# Nanobody mutations against a bacterial UPF0033 domain

The site on this bacterial UPF0033 domain-containing protein poses a problem of mixed chemistry. Its helices and an adjoining loop present methionine, proline, valine and tryptophan side by side with serine, glutamine, lysine and aspartate. A binder has to cover the greasy groups while leaving the polar ones with a partner or with access to water.

Target sequence: MSDITPDLELDLRGLLCPMPMVKVSQNISSVPVGGVIRAIATDAGAMADIPAWAKSTGNELLQAEQVDSEYVFLVKRVK

Starting nanobody (VHH): QVQLQESGGGLVQAGGSLRLSCAASAAISSMDFIGWYRQAPGKERAAAAAAFFNGETFAADSVKGRFTISRDNAKNTVYLQMNSLKPEDTAVYYCAAVLDVETNDLYWGQGTQVTVSS

In silico complex, binder last:
């Protein structure tokens, strides 16, 4: 488990694609550069969407892991 | 309600090109997200390319460099230019739009079939 303290936590459980990715994208500008969002989702599509979004937009995916039926992401704002 | 109508799908040989269109019944310039998803036989629906409110675009690794998303705000239409098509691009392509992320205002089109023959 990461020791990183997020600047913003997003509860995205129950949301279906593309909503988890869109909410992360919408909120990344709300943290300072270098800041971290922690997001929790239950739709398996988030494991494809969020990493692809981070790579394409130049943000850093610090962690993406499955814990039981939940998917936990740590995303760092780079710019 | 917003309606999304895809068109431009069809049968194409590997190496060929297609341009998909997604016509929206509302202004796409006010949407938080609009993009293209695809679902291949036996697979889950996955993002191909998208545009966000701030103008940034995104493309999945499997299509990067080959697919380009663009939009015409005056026509309320989003396009997916698909070049260098491969048989693995065969899928139903769906347009998805989020009008307002704060209210979970999400819409999907009916899909358009793209079939790439070898």
């Amino acid at each position: 488990m990461s020791d990183i303290t997020p600047d913003l936590e997003l509860d995205l459980r129950g949301l279906l694609c593309p909503m988890p990715m869109v909410k992360v994208s919408q909120n990344i500008s709300s943290v300072p550069v270098g800041g971290v969002i922690r997001a929790i989702a239950t739709d398996a599509g988030a494991m494809a969407d969020i990493p692809a979004w981070a790579k394409s937009t130049g943000n850093e995916l610090l962690q993406a892991e499955q814990v039981d039926s939940e998917y936990v992401f740590l995303v760092k704002r780079v710019k | 309600q917003v309606q999304l109508q895809e068109s431009g799908g069809g049968l194409v040989q590997a190496g060929g090109s297609l341009r998909l269109s997604c016509a929206a019944s509302a202004a796409i310039s006010s949407m938080d997200f609009i993009g293209w998803y695809r679902q291949a036989p036996g697979k889950e629906r996955a993002a191909a390319a998208a545009a966000f409110f701030n103008g940034e675009t995104f493309a999945a690794d499997s299509v990067k460099g080959r697919f380009t998303i663009s939009r015409d705000n005056a026509k309320n239409t989003v396009y997916l230019q698909m070049n260098s098509l491969k048989p693995e691009d065969t899928a139903v392509y769906y347009c998805a739009a989020v009008l307002d992320v704060e209210t979970n205002d999400l819409y999907w089109g009916q899909g358009t079939q793209v079939t790439v023959s070898s």

All structures and binding effects described here are predicted by computation, not measured in a laboratory. Numbering runs sequentially along each chain and follows no antibody scheme. Mutations are always in the binder, and each round is compared with the reference, the best design up to that point.

In the starting design, the binder's CDR1 and CDR3 meet the target's P18, M19 and nearby helical residues, while CDR2 reaches across to target W53. The binder's framework adds a hydrogen bond from Y37 to target D49 and a salt bridge from D61 to target K55.

## Round 1: F33L

F33L, in CDR1, is predicted to be tolerated, leaving binding about the same. The phenylalanine spans the target's P18, M21 and V22, whereas leucine reaches only V22. A salt bridge appears between binder E102 and target K23, perhaps offsetting the lost coverage. The reference keeps F33.

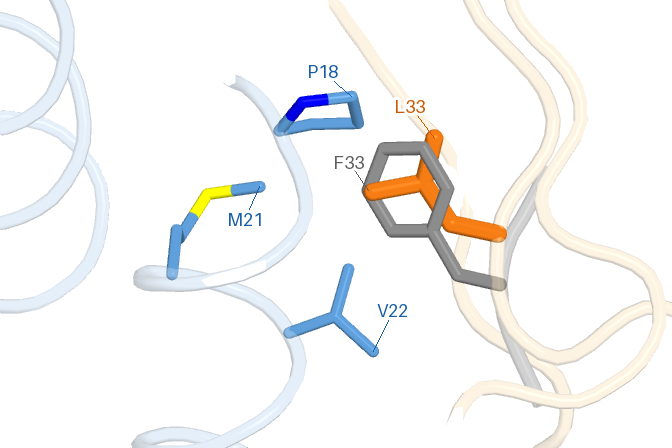
F33L beside target P18, M21 and V22, with the old side chain in gray, the new one in orange and target residues in blue. The close-ups each come from a single predicted structure, whose polar contacts are dashed; the description keeps to bonds found in a majority of the models.

## Round 2: V98P/V101L

With V98P/V101L in CDR3, computed binding goes down. Both valines touch target M19, and V101 also meets target V22, K23 and Q26, its backbone hydrogen bonding to K23. The variant cannot be placed reliably on the target. Proline may distort the loop or leucine may crowd the helix, but their effects cannot be separated.

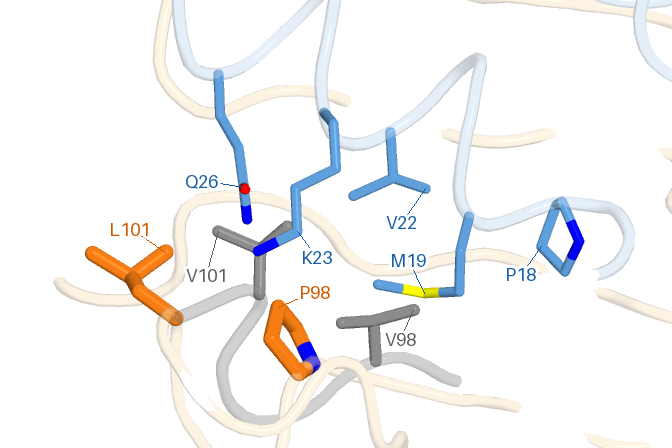
V98P/V101L near target P18, M19, V22, K23 and Q26.

## Round 3: F33I

F33I is predicted to bind more weakly, and no dependable binding geometry emerges. Since leucine is tolerated, losing the aromatic ring is unlikely to be the whole cause. Isoleucine branches next to the backbone, which may be an awkward shape for the surface formed by target P18, M21 and V22.

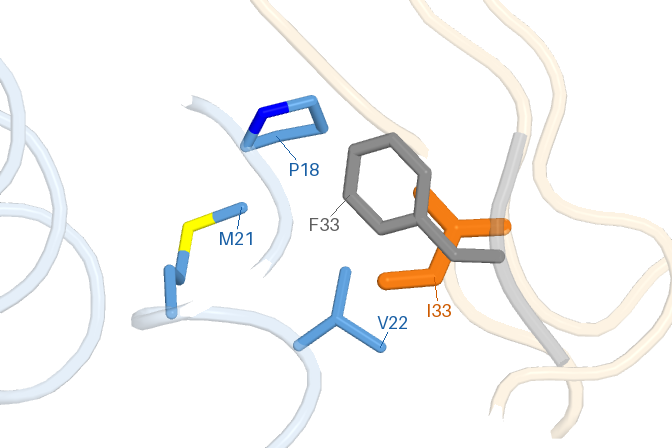
F33I beside target P18, M21 and V22.

## Round 4: V98D

V98D is expected to be a weaker binder. Valine rests against the nonpolar side chain of target M19, while the aspartate variant has no trustworthy placement. A carboxylate there would probably give up water without finding a polar partner.

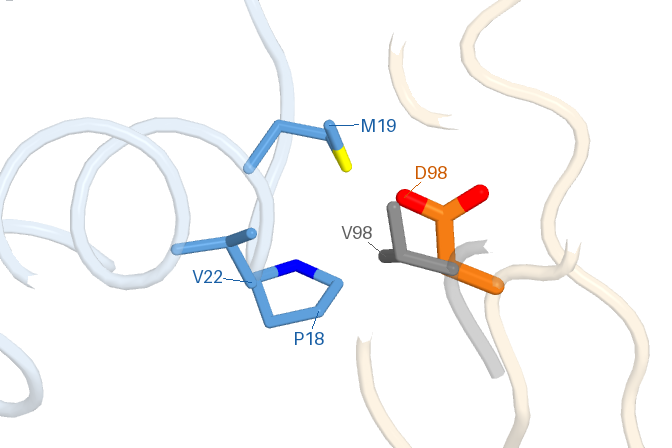
V98D near target P18, M19 and V22.

## Round 5: F33T/N104R

F33T/N104R is predicted to impair binding, and the arrangement of the complex becomes uncertain. Threonine replaces the ring over target P18, M21 and V22 with a small, polar, branched group. In CDR3, arginine puts a long cation where asparagine touches target M19. Either could be responsible.

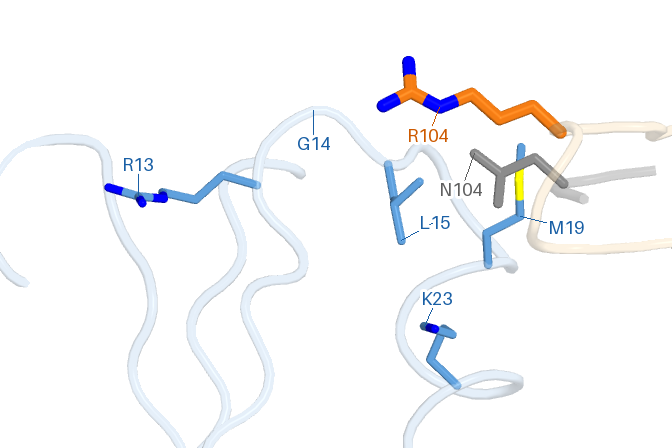
N104R near target R13, G14, L15, M19 and K23.

## Round 6: F53G

F53G, in CDR2, is predicted to bind much more tightly. Neither residue makes a lasting contact with the target, so the effect appears indirect. Binder F52 now reaches target V22, binder E56 meets target T57, and binder V98 adds target P18, although binder F58 loses target M21. Glycine may let the loop settle more closely, but the contacts do not establish this. The variant becomes the reference.

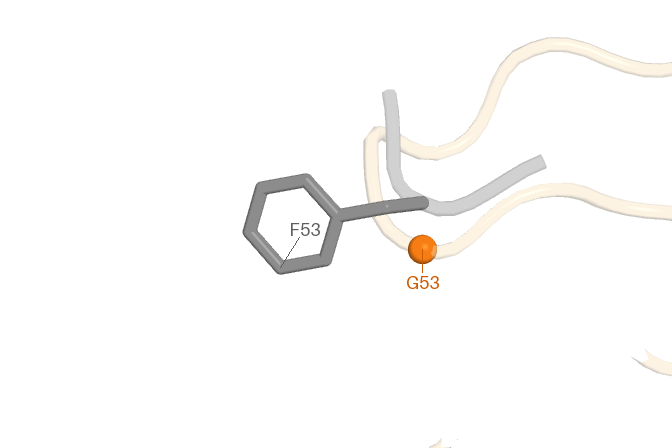
F53G, with no target residue close enough to be drawn.

## Round 7: F58L

Computed binding goes up with F58L, also in CDR2. Leucine keeps the phenylalanine's contacts with target A52, W53 and S56 and adds M21. Binder N54 gains hydrogen bonds to the side chain and backbone of target S25, and binder Y37 reaches target C17. A smaller, still nonpolar side chain seems to let the surfaces fit together better. The reference now carries F53G/F58L.

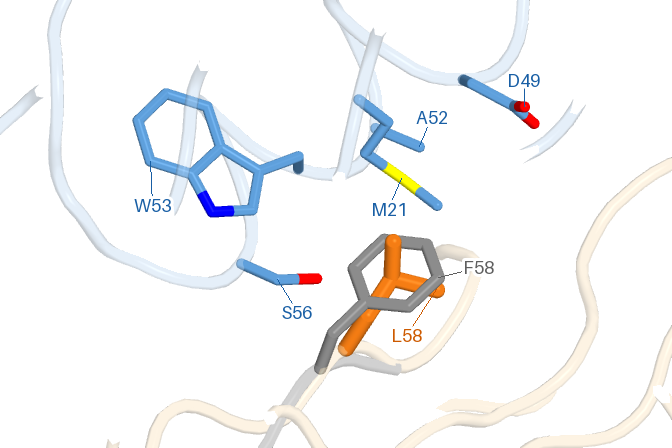
F58L among target M21, D49, A52, W53 and S56.

## Round 8: F52Y

F52Y is predicted to be damaging. This CDR2 phenylalanine lies against target M21, V22, S25 and W53, and tyrosine retains only S25 and W53. Binder N54 and E56 also lose their hydrogen bonds to target S25. The added hydroxyl probably fits poorly here, shifting the ring and its polar neighbors.

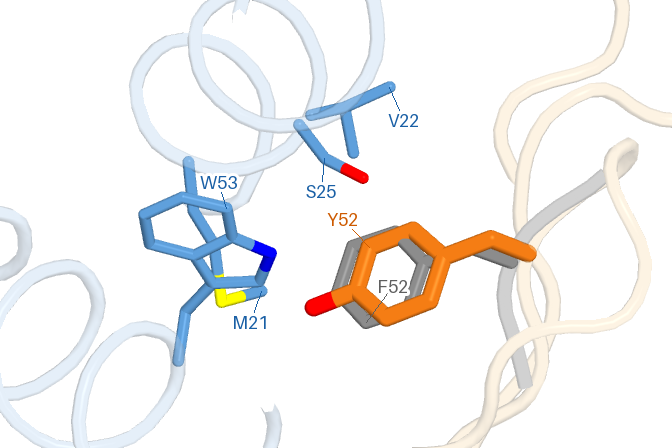
F52Y beside target M21, V22, S25 and W53.

## Round 9: D32Q

D32Q, in CDR1, leaves computed binding essentially unchanged. Aspartate and glutamine both hydrogen bond to target Q26, suggesting that this contact does not depend on a negative charge. The reference keeps D32.

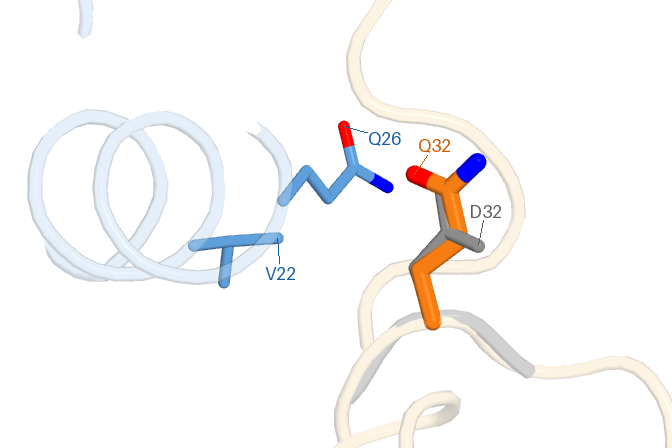
D32Q near target V22 and Q26.

## Round 10: V98F

V98F is expected to be a much weaker binder. Valine touches target P18 and M19, while the ring moves to M19 and V22. Binder W108 picks up target P18, but binder F52 loses target V22 and binder N54 lets go of target S25. Extra bulk in CDR3 plausibly tilts the binder enough to disturb CDR2.

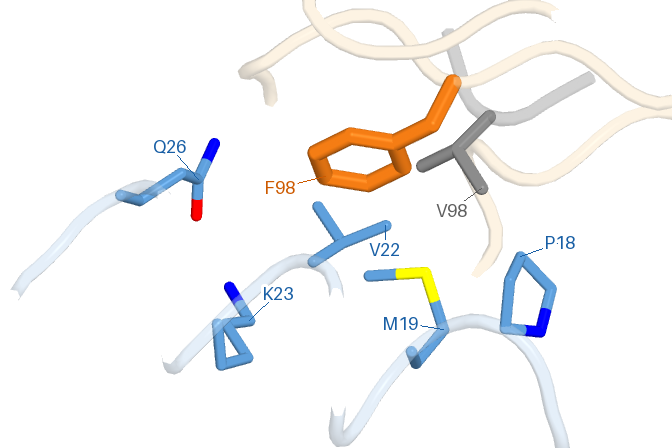
V98F near target P18, M19, V22, K23 and Q26.

## Round 11: T57M

T57M, in CDR2, is predicted to make little difference. Threonine and methionine both only graze the target's S56 and T57, so the longer side chain apparently finds nothing more to cover. The reference stays as it is.

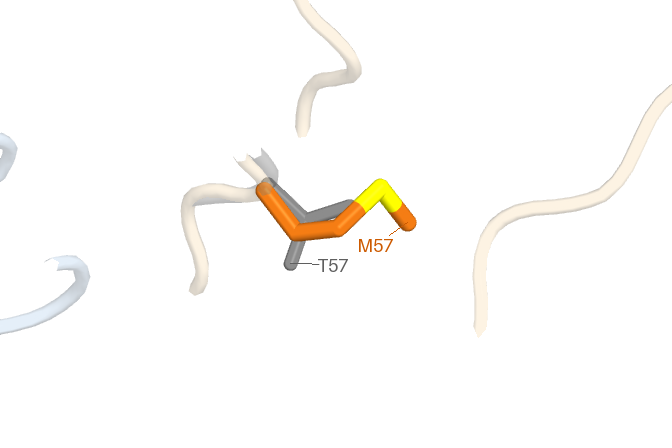
T57M, with no target residue near enough to appear.

## Round 12: F52Y/N54Q

F52Y/N54Q is predicted to bind far more weakly. Tyrosine loses target V22, and glutamine makes no steady contact where asparagine bonds to target S25. Binder E56 also disengages from target S25 and W53. The drop exceeds that of F52Y alone, suggesting that the longer amide adds a penalty, at least alongside tyrosine.

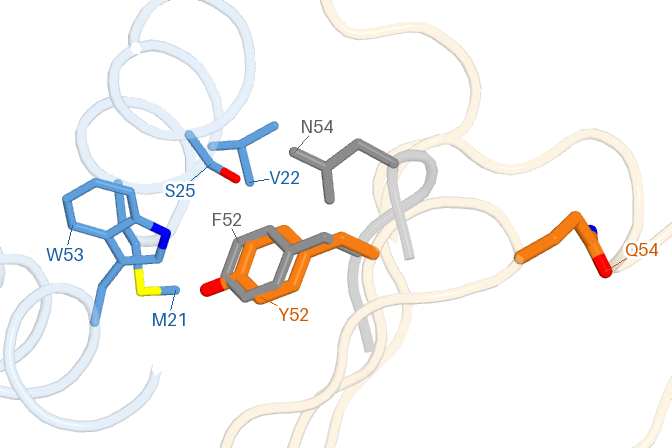
F52Y/N54Q beside target M21, V22, S25 and W53.

## Round 13: F33E/F52Y

Computed binding goes down sharply with F33E/F52Y, and the variant has no convincing position on the target. Both original rings cover target M21 and V22. This again exceeds the effect of F52Y alone, plausibly because glutamate brings a charge to the same nonpolar patch.

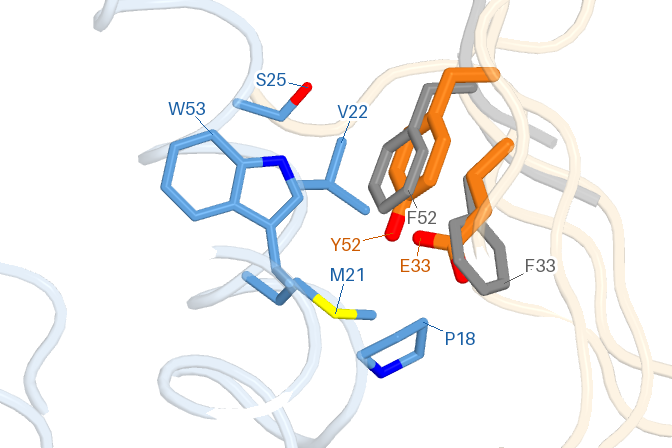
F33E/F52Y laid onto the earlier design's pose, with target P18, M21, V22, S25 and W53.

## Round 14: L58P

L58P is predicted to impair binding severely. Leucine sits against target M21, A52, W53 and S56, whereas proline merely brushes target W53, S56 and T57. Binder Y37 loses target C17, and binder N54 loses its bonds to target S25. Proline probably lacks the reach and may also bend the backbone.

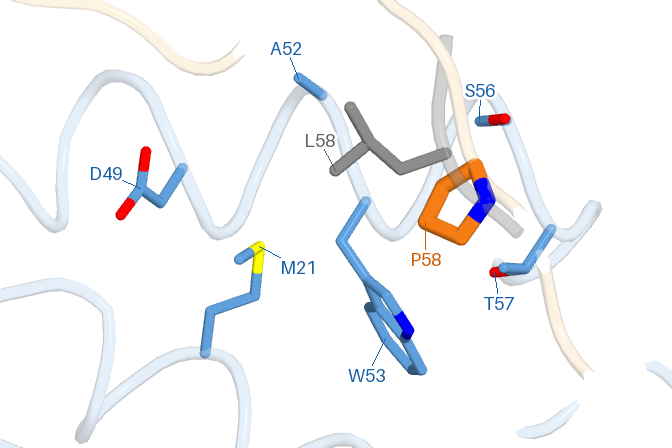
L58P among target M21, D49, A52, W53, S56 and T57.

## Round 15: V101G

V101G is predicted to bind more weakly. Valine covers target M19, V22 and K23, and glycine holds none of them. Binder V98 slides from target P18 to V22, binder Y37 leaves target C17, and target K23 trades its salt bridge with binder E102 for a hydrogen bond with binder N104. The valine appears both to bury surface and to steady CDR3.

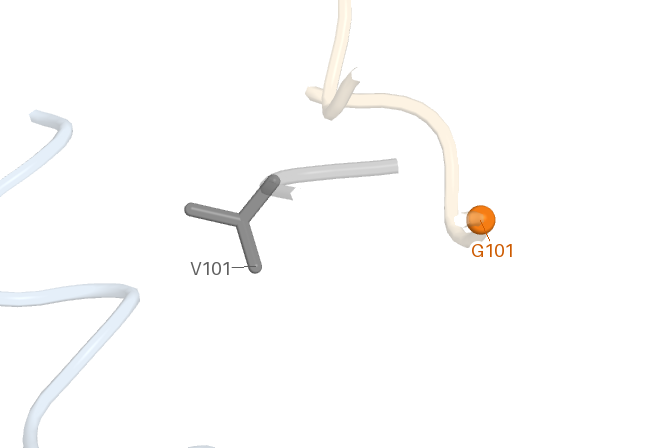
V101G with the old binder laid onto the new pose, and no target residue close enough to be drawn.

## Round 16: D32T/T57I

D32T/T57I is expected to be a weaker binder. T32 touches target V22 and Q26 but lacks the hydrogen bond to Q26, while I57 only skims target S56. Binder N54 loses its bond to the target's S25 backbone, and the CDR3 valines shift their contacts. The missing Q26 bond is a plausible cause, though neither mutation is tested alone.

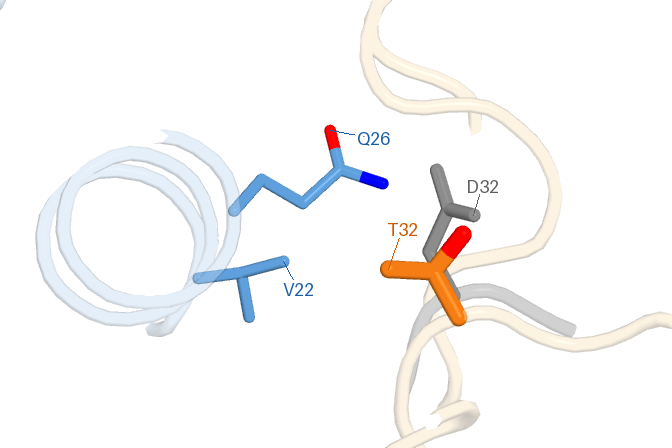
D32T near target V22 and Q26.

## Round 17: L58D

L58D is predicted to be highly damaging. Aspartate hydrogen bonds to target S56 but gives up leucine's nonpolar contacts with target M21, A52 and W53. Binder F52 loses target V22, and binder N54 again releases target S25. The new bond seems poor compensation for placing a charge against this hydrophobic surface.

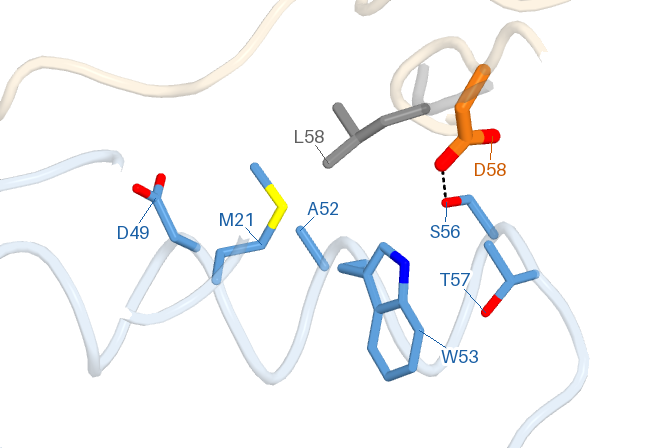
L58D among target M21, D49, A52, W53, S56 and T57.

## Round 18: M31F/L106G

M31F/L106G is predicted to improve binding. Position 31, in CDR1, has no stable target contact before or after. In CDR3, glycine gives up leucine's hold on target P18 and M19, only grazing M19, which binder N104 also leaves. Framework W108 now lies against target P18 and hydrogen bonds to the target's C17 backbone. Removing leucine may make room for the tryptophan, but neither mutation can be credited separately. Both enter the reference.

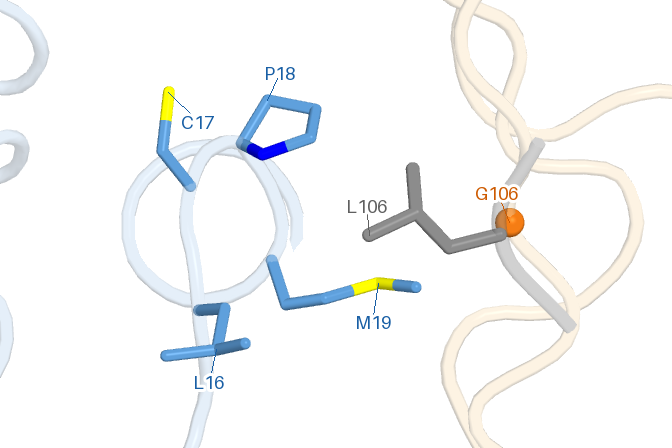
L106G near target L16, C17, P18 and M19.

## The resulting design

The best design overall carries M31F/F53G/F58L/L106G. It is predicted to bind much more tightly than the start, and its interface is modelled with confidence.

Final sequence: QVQLQESGGGLVQAGGSLRLSCAASAAISSFDFIGWYRQAPGKERAAAAAAFGNGETLAADSVKGRFTISRDNAKNTVYLQMNSLKPEDTAVYYCAAVLDVETNDGYWGQGTQVTVSS

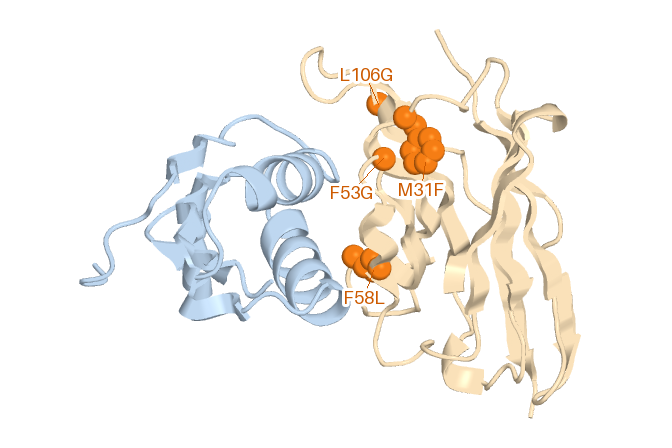
The whole final complex, with the target in pale blue, the binder in pale orange and the side chains that differ from the start as orange spheres.

## What this target wants

The predictions favor close-fitting nonpolar cover over target P18, M19, M21, V22 and W53. In the binder, that means phenylalanine or leucine at 33, phenylalanine at 52, leucine at 58, and compact valines at 98 and 101.

Around this core, the favored design pairs the target's polar groups. Binder N54 and E56 bond to target S25, and E56 also to target W53. Aspartate or glutamine at binder position 32 serves target Q26. Binder Y37, D61 and E102 meet target D49, K55 and K23 respectively, while the backbone of binder A59 bonds to target S56 and binder W108 to the target's C17 backbone. Most of these pairings are not tested by mutation.

The predictions also favor glycine at binder position 53 and, together with F31, at 106, but not at 101. They argue against acidic residues on the hydrophobic patches, isoleucine at 33, tyrosine at 52, phenylalanine at 98 and proline at 58.